User: How can a small protein grip a site that combines an exposed strand, greasy helix surfaces and acidic side chains? The target is a carbohydrate kinase PfkB domain-containing protein from Collinsella, and the design is a 68-residue minibinder.

Target: MPISFDFSDDSTDEYFEQIAPFVTYAFMPMGDASLEDIKSKLEWVKALGPQIVCASRGSKGSVAYDGENFYEQGIKPVAPEDLKDAMAAGDSLLTAFLVTYLSKQKAGEGGADAIRESLDFAASFAAETCKVEGSWGHPLVYEN

Starting binder: QRRFRFDDVLIPGDDDDLFYAAIRADGRVEFYRIRFDGKTITRERIPVSEAPPRLAAAYDGDPLAALR

The predicted pose of the binder on its target:
């Protein structure tokens, strides 16, 4: 049974070593890190056990690693006047990635295309949730 | 050393549902059902009695139980 885990930004290496072996999809915030440091971290966490590891980068998007390829996904722009609430953007990103990727897996779609498409959808979903106050207090609706 | 503070776990249910547990800053655990119909994602807060037993048990006294 797949398990996903969103590590906090103050997670220690010991905590990663303790938890990641039981995790299928690992997420972590790395908004202040260079791409080089992100790729090194993702390689290290991937080696602990997860099938896919993903770093969120705030305004720089996200990076995923499946053990073979790194997948860089930029943000979907939101005009400053449309930005209402960025608090749930990270949770929205990981949730949308998981539901779409798991849905593709059930449909027999896999590999690099499934990861890229799920990251693209997740970026769109996260951008839409930023336009609505209190998104996680209400149903999250992605229309059109 | 905090264990599950601000960390979230999602696991699939029996029928296309995902279940989500969140640890709040005051240590309370909230459970949610997430549904995806191919277009729309919804999240509904649920009582612990509606969460998968292994997810509920992980946050009631054995935080690693859901991971095993």
């Amino acid at each position: 049974m797949p398990i996903s885990f969103d590590f906090s930004d103050d997670s220690t290496d010991e905590y990663f070593e303790q938890i990641a072996p039981f995790v299928t999809y690992a997420f972590m915030p790395m908004g202040d890190a260079s791409l080089e440091d992100i790729k090194s971290k993702l390689e290290w966490v991937k080696a602990l056990g997860p099938q896919i590891v993903c770093a969120s980068r705030g305004s720089k998007g996200s990076v995923a690693y499946d053990g073979e390829n790194f997948y860089e996904q930029g943000i979907k722009p939101v005009a400053p006047e449309d930005l209402k609430d960025a608090m749930a953007a990270g949770d929205s990103l990981l949730t949308a990635f998981l539901v779409t990727y798991l849905s593709k897996q059930k449909a027999g779609e896999g590999g690099a295309d499934a990861i890229r498409e799920s990251l693209d959808f997740a970026a769109s979903f996260a951008a839409e949730t930023c336009k609505v106050e209190g998104s996680w207090g209400h149903p999250l609706v992605y229309e059109n | 050393q905090r264990r599950f503070r601000f960390d979230d776990v999602l696991i699939p249910g029996d029928d296309d549902d995902l279940f989500y547990a969140a640890i709040r800053a005051d240590g309370r655990v909230e459970f949610y059902r997430i549904r995806f119909d191919g277009k729309t994602i919804t999240r509904e807060r649920i009582p612990v009695s509606e969460a998968p037993p292994r997810l509920a048990a992980a946050y009631d006294g054995d935080p690693l139980a859901a991971l095993r």

Model: It has to pair backbone with backbone, cover nonpolar surface and accommodate the charges. All structures and outcomes here are computed, and none is confirmed by experiment. Each trial makes substitutions in the parent, the best binder so far.

User: What does p.Arg5Gln/p.Leu64Ile do?

Model: Predicted binding is about the same, so the parent stays. In the binder's loops, Gln5 gives up the arginine's salt bridge to target Asp10, while Ile64 touches target Ile19 as leucine does. A new backbone hydrogen bond between binder Lys39 and target Tyr142 may compensate.

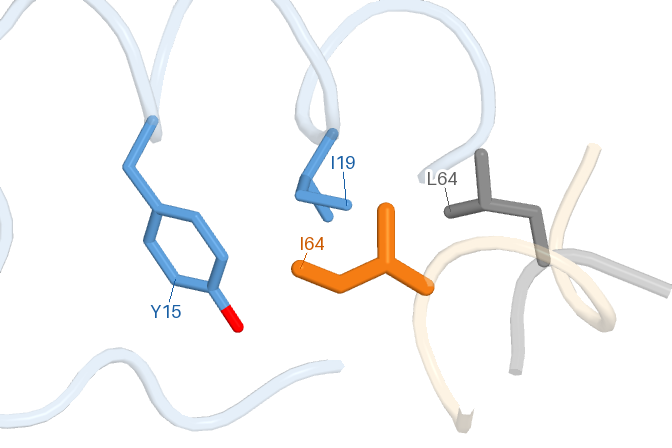
Binder p.Leu64Ile, old side chain gray and new orange, with target Tyr15 and Ile19 in blue. The close-ups each come from a single predicted structure, whose polar contacts are dashed; the description keeps to bonds found in a majority of the models.

User: And p.Arg2Val/p.Leu64Ile?

Model: It is a comparable predicted binder, and neither substitution is kept. Binder loop residue Arg2 only grazes target Tyr15, so valine has little contact to lose. The pose shifts, and binder Ile64 meets target Gln18 as well as Ile19.

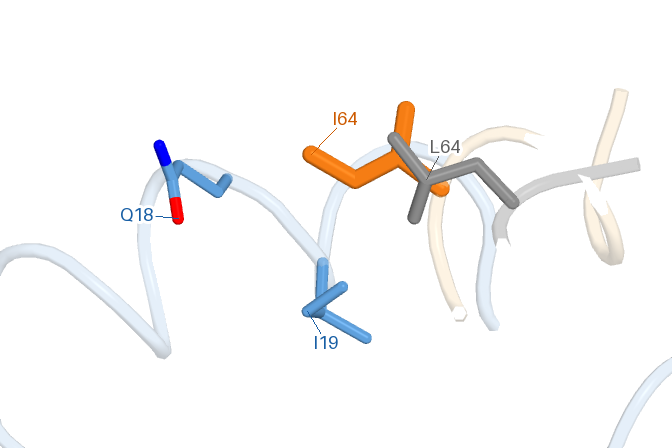
Binder p.Leu64Ile with target Gln18 and Ile19.

User: What about p.Phe36Tyr/p.Leu67Phe?

Model: Predicted binding hardly moves, and the parent remains. On the binder's third strand, Tyr36 keeps target Val99, Thr100 and Ser103 but loses Phe121. The larger binder loop residue Phe67 adds target Ile19 to its contacts with Ile3 and Phe22.

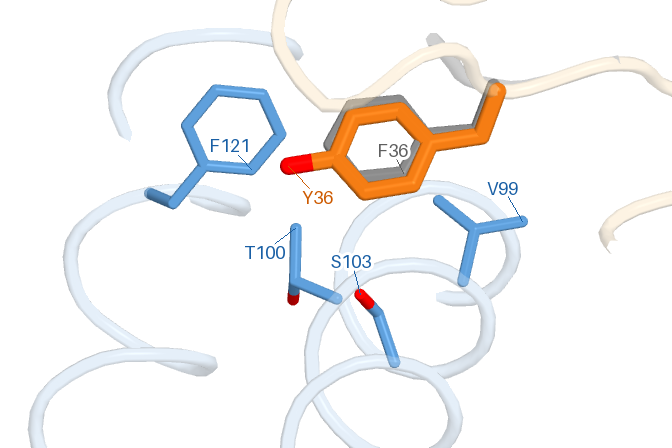
Binder p.Phe36Tyr with target Val99, Thr100, Ser103 and Phe121.

User: And p.Phe36Tyr alone?

Model: It is predicted to bind much like the parent and is dropped. The ring keeps target Val99, Thr100 and Phe121 but leaves Ser103, and binder Asp16 loses its salt bridge to target Lys106. The added hydroxyl seems to offer nothing on this largely nonpolar patch.

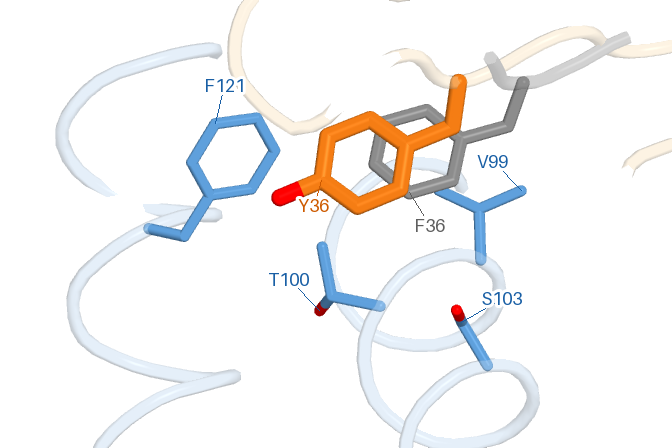
Binder p.Phe36Tyr alone, beside target Val99, Thr100, Ser103 and Phe121.

User: How does p.Arg5Pro/p.Val9Ile fare?

Model: This design is predicted to bind more tightly and becomes the parent. Binder Pro5 forfeits the salt bridge to target Asp10. On the binder's first strand, Ile9 still lies against target Phe5, and its neighbor Leu10 gains packing with target Ser4 and Leu94. Proline may stiffen the loop, or isoleucine may fill more space; their effects are not separated.

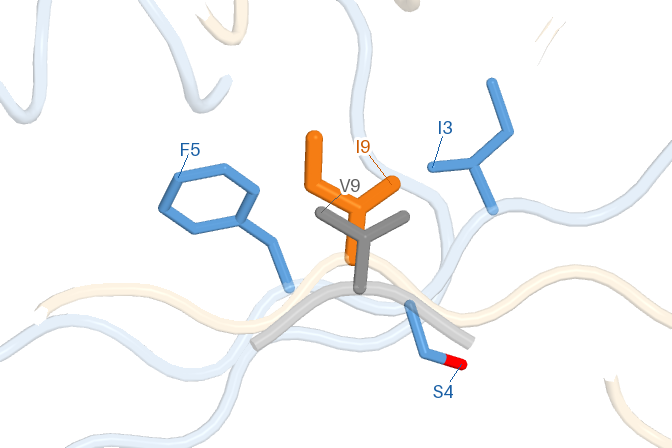
Binder p.Val9Ile with target Ile3, Ser4 and Phe5.

User: What comes of p.Leu18Phe/p.Tyr20Gln?

Model: It is a better predicted binder, and both substitutions carry forward. On the binder's second strand, Phe18 spans target Val99 and Leu102, where leucine reaches only Val99. Binder Gln20 hydrogen-bonds to target Asp91, which tyrosine merely brushes. Either the broader nonpolar cover or the polar match could be responsible.

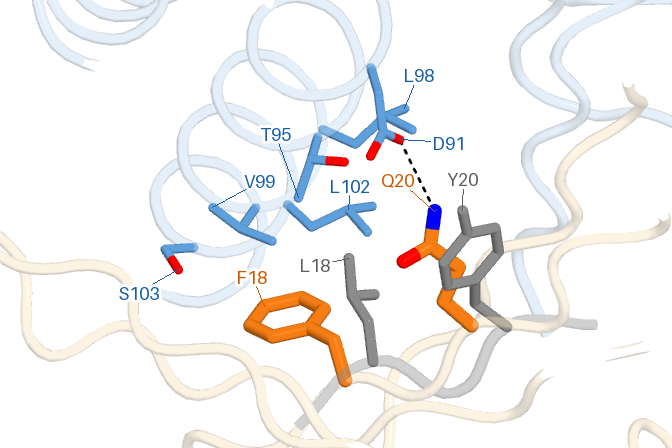
Binder p.Leu18Phe/p.Tyr20Gln with target Asp91, Thr95, Val99 and Leu102.

User: What about p.Ile9Leu/p.Pro63Ala?

Model: The variant is predicted to bind more weakly and is discarded. Binder Ile9 and loop residue Pro63 both rest on target Phe5, whereas Leu9 only skims it and Ala63 has no lasting contact. Uncovering that ring is a plausible cause, through either substitution.

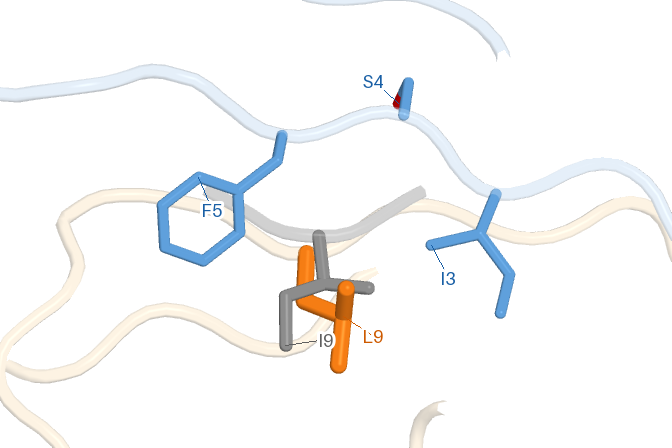
Binder p.Ile9Leu with target Ile3, Ser4 and Phe5.

User: And p.Ile11Leu/p.Arg45Val?

Model: This is a poorer predicted binder, so the parent stays. Leu11, on the binder's first strand, retains target Met1 and Ile3, and Val45, on its fourth, retains target Tyr142. With gains and losses elsewhere, the contacts do not explain the decline.

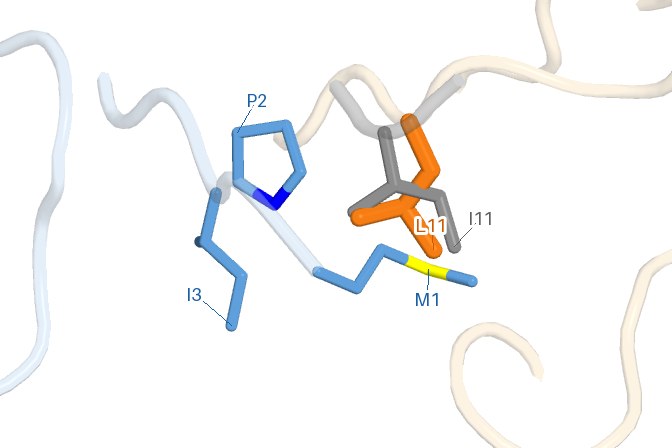
Binder p.Ile11Leu with target Met1, Pro2 and Ile3.

User: What does p.Leu10Ile do?

Model: The design is predicted to bind more weakly, and leucine stays. Isoleucine touches target Thr95 and Leu98, but this first-strand position loses its backbone hydrogen bond to target Ser4. Branching nearer the backbone may disturb strand pairing here.

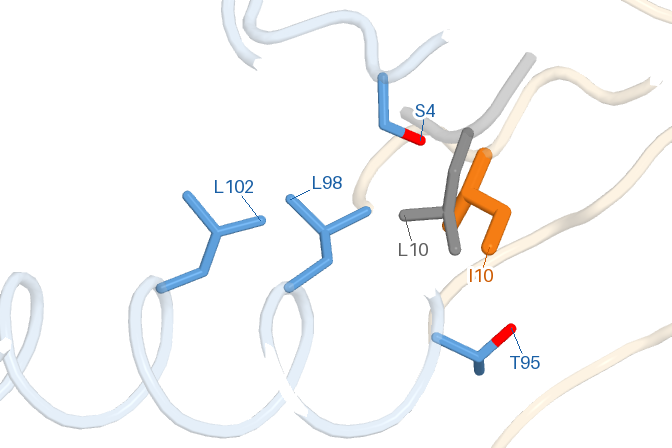
Binder p.Leu10Ile with target Ser4, Thr95, Leu98 and Leu102.

User: How about p.Pro12Asn?

Model: A poorer predicted binder results, and it is dropped. Pro12, at the end of the binder's first strand, nestles against target Met1 and Pro2, which asparagine scarcely reaches. The pose shifts, and binder Gln20 loses its bond to target Asp91. A polar amide probably suits this nonpolar spot less well.

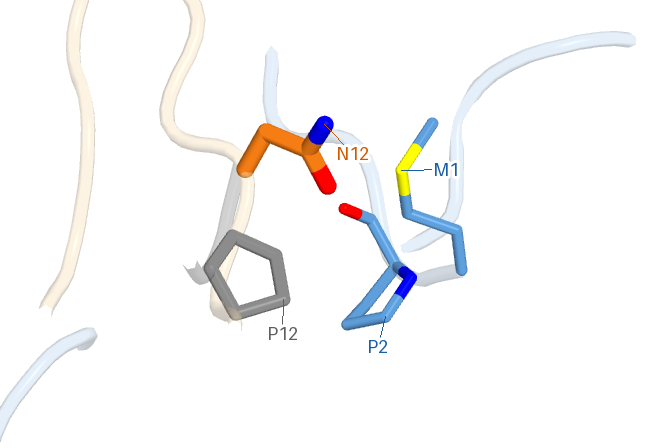
Binder p.Pro12Asn with target Met1 and Pro2.

User: And p.Phe6Trp?

Model: It is predicted to bind more tightly and becomes the parent. Either ring in this binder loop only grazes target Asp6, Phe7 and Ser8, and binder Gln20 loses its hydrogen bond to target Asp91. The contacts leave the gain unexplained.

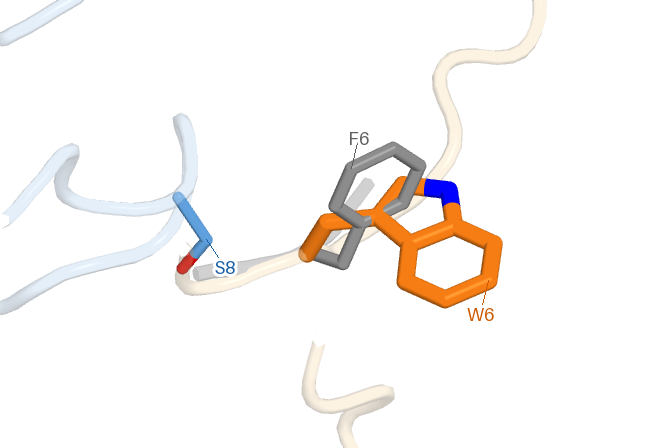
Binder p.Phe6Trp with target Ser8.

User: What happens with p.Asp8Asn/p.Ile11Tyr?

Model: This is a far poorer predicted binder, and neither substitution is kept. On the binder's first strand, Asn8 loses the backbone hydrogen bond to target Asp6, while Tyr11 keeps target Met1 and Ile3. The pose shifts. Either the amide or the bulky ring could be upsetting strand pairing.

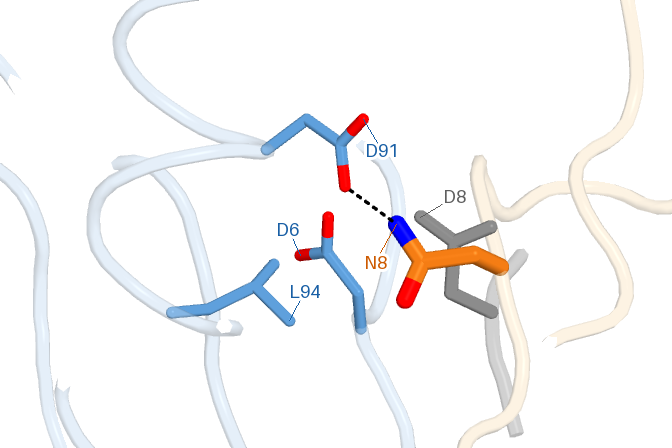
Binder p.Asp8Asn with target Asp6, Asp91 and Leu94.

User: And p.Asp8Ser?

Model: The design is predicted to bind more tightly, so serine carries forward. Binder Asp8 sits near two like charges, target Asp6 and Asp91; serine removes its charge and keeps the backbone bond to Asp6. The pose shifts, with binder Pro5 gaining backbone bonding to target Ser8. Relieving repulsion probably helps provided pairing survives, since the asparagine design also removes the charge.

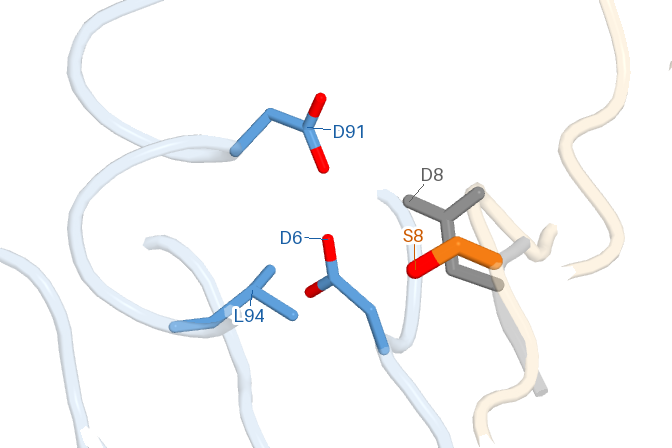
Binder p.Asp8Ser with target Asp6, Asp91 and Leu94.

User: How does p.Pro12Ser fare?

Model: It is a poorer predicted binder, so proline stays. Serine trades packing against target Met1 and Pro2 for glancing contact with Met1, Leu102 and Lys106. As with asparagine, the loss suggests that proline's nonpolar ring or rigidity matters.

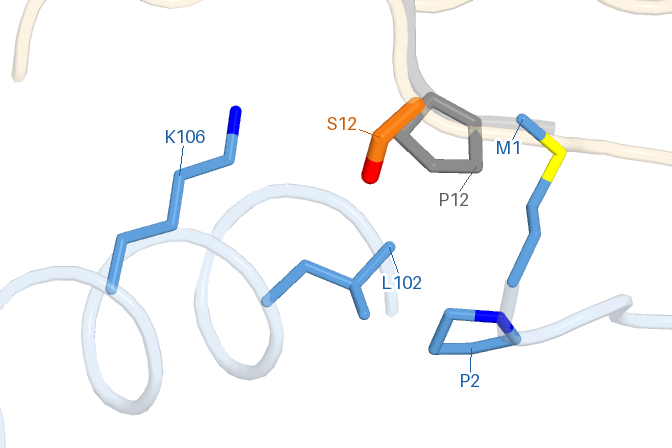
Binder p.Pro12Ser with target Met1, Pro2, Leu102 and Lys106.

User: What about p.Asp7Asn/p.Leu67Tyr?

Model: This variant is predicted to bind more weakly and is set aside. On the binder's first strand, Asn7 replaces a like-charge approach to target Asp6 with a hydrogen bond. Binder Tyr67, however, rests only on target Ile3, where leucine covers Phe5, Ile19 and Phe22. That lost packing may outweigh any polar gain, though neither substitution is isolated.

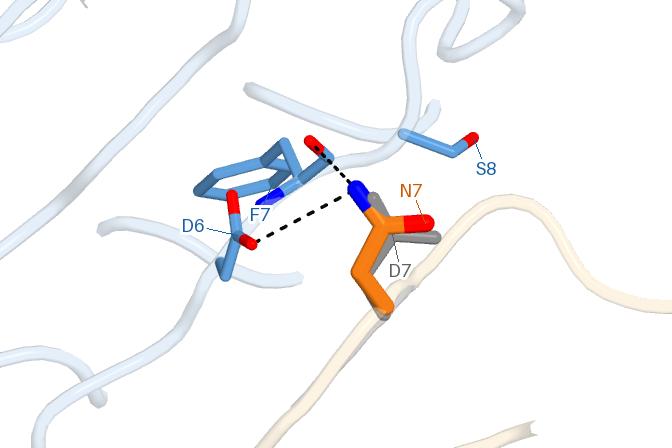
Binder p.Asp7Asn with target Asp6, Phe7 and Ser8.

User: And p.Phe4Arg?

Model: It gives a poorer predicted binder, and the parent remains. Binder loop residue Phe4 lightly touches target Tyr15. Arginine gains a backbone hydrogen bond with target Ser8, but binder Pro5 loses one there, along with its packing against target Asp10. The loop may be seated less well.

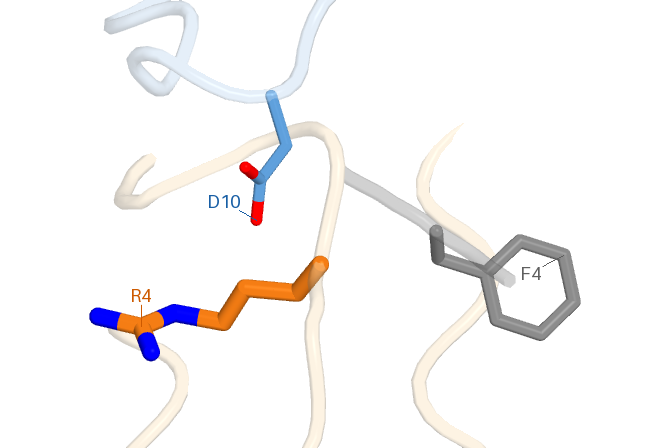
Binder p.Phe4Arg near target Asp10, with the old binder overlaid on the new pose.

User: Which design is best overall?

Model: The one carrying p.Arg5Pro/p.Phe6Trp/p.Asp8Ser/p.Val9Ile/p.Leu18Phe/p.Tyr20Gln. It is a far better predicted binder than the start, with a confidently modelled interface.

Final binder: QRRFPWDSILIPGDDDDFFQAAIRADGRVEFYRIRFDGKTITRERIPVSEAPPRLAAAYDGDPLAALR

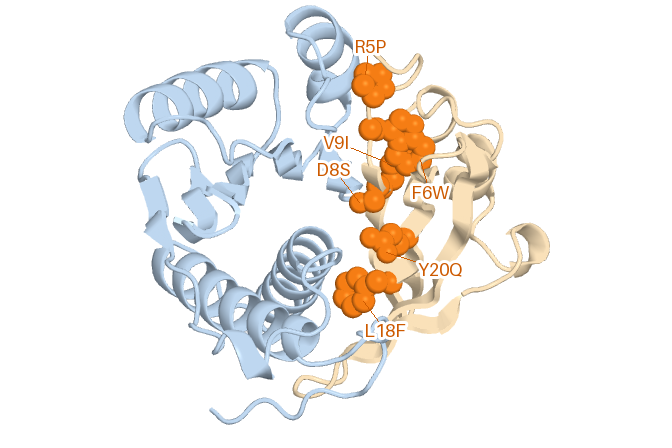
The whole final complex, target pale blue and binder pale orange, with side chains that differ from the start as orange spheres.

User: What does this target want from a binder?

Model: The predictions favor an intact strand pairing, with binder Ser8 and Leu10 bonded to the backbone of target Asp6 and Ser4. Position 8 does best small and uncharged. Nonpolar side chains flank the pairing: binder Trp6, Ile9 and Pro63 on target Phe5, binder Ile11 and Pro12 on the target's N-terminus, and binder Leu67 among target Phe5, Ile19 and Phe22.

Over the target's helices, the favored design places binder Phe18, Phe36 and Ile41 around target Val99, and offers target Asp91 polar partners in binder Gln20 and Arg43. Positions 41 and 43 are never varied, so their roles rest on contacts alone.

The predictions disfavor an acid at binder position 8, isoleucine at 10, small polar residues at 12 and arginine at 4. They also argue for caution with leucine and isoleucine swaps along the paired strand, where shape appears to matter even when size is unchanged.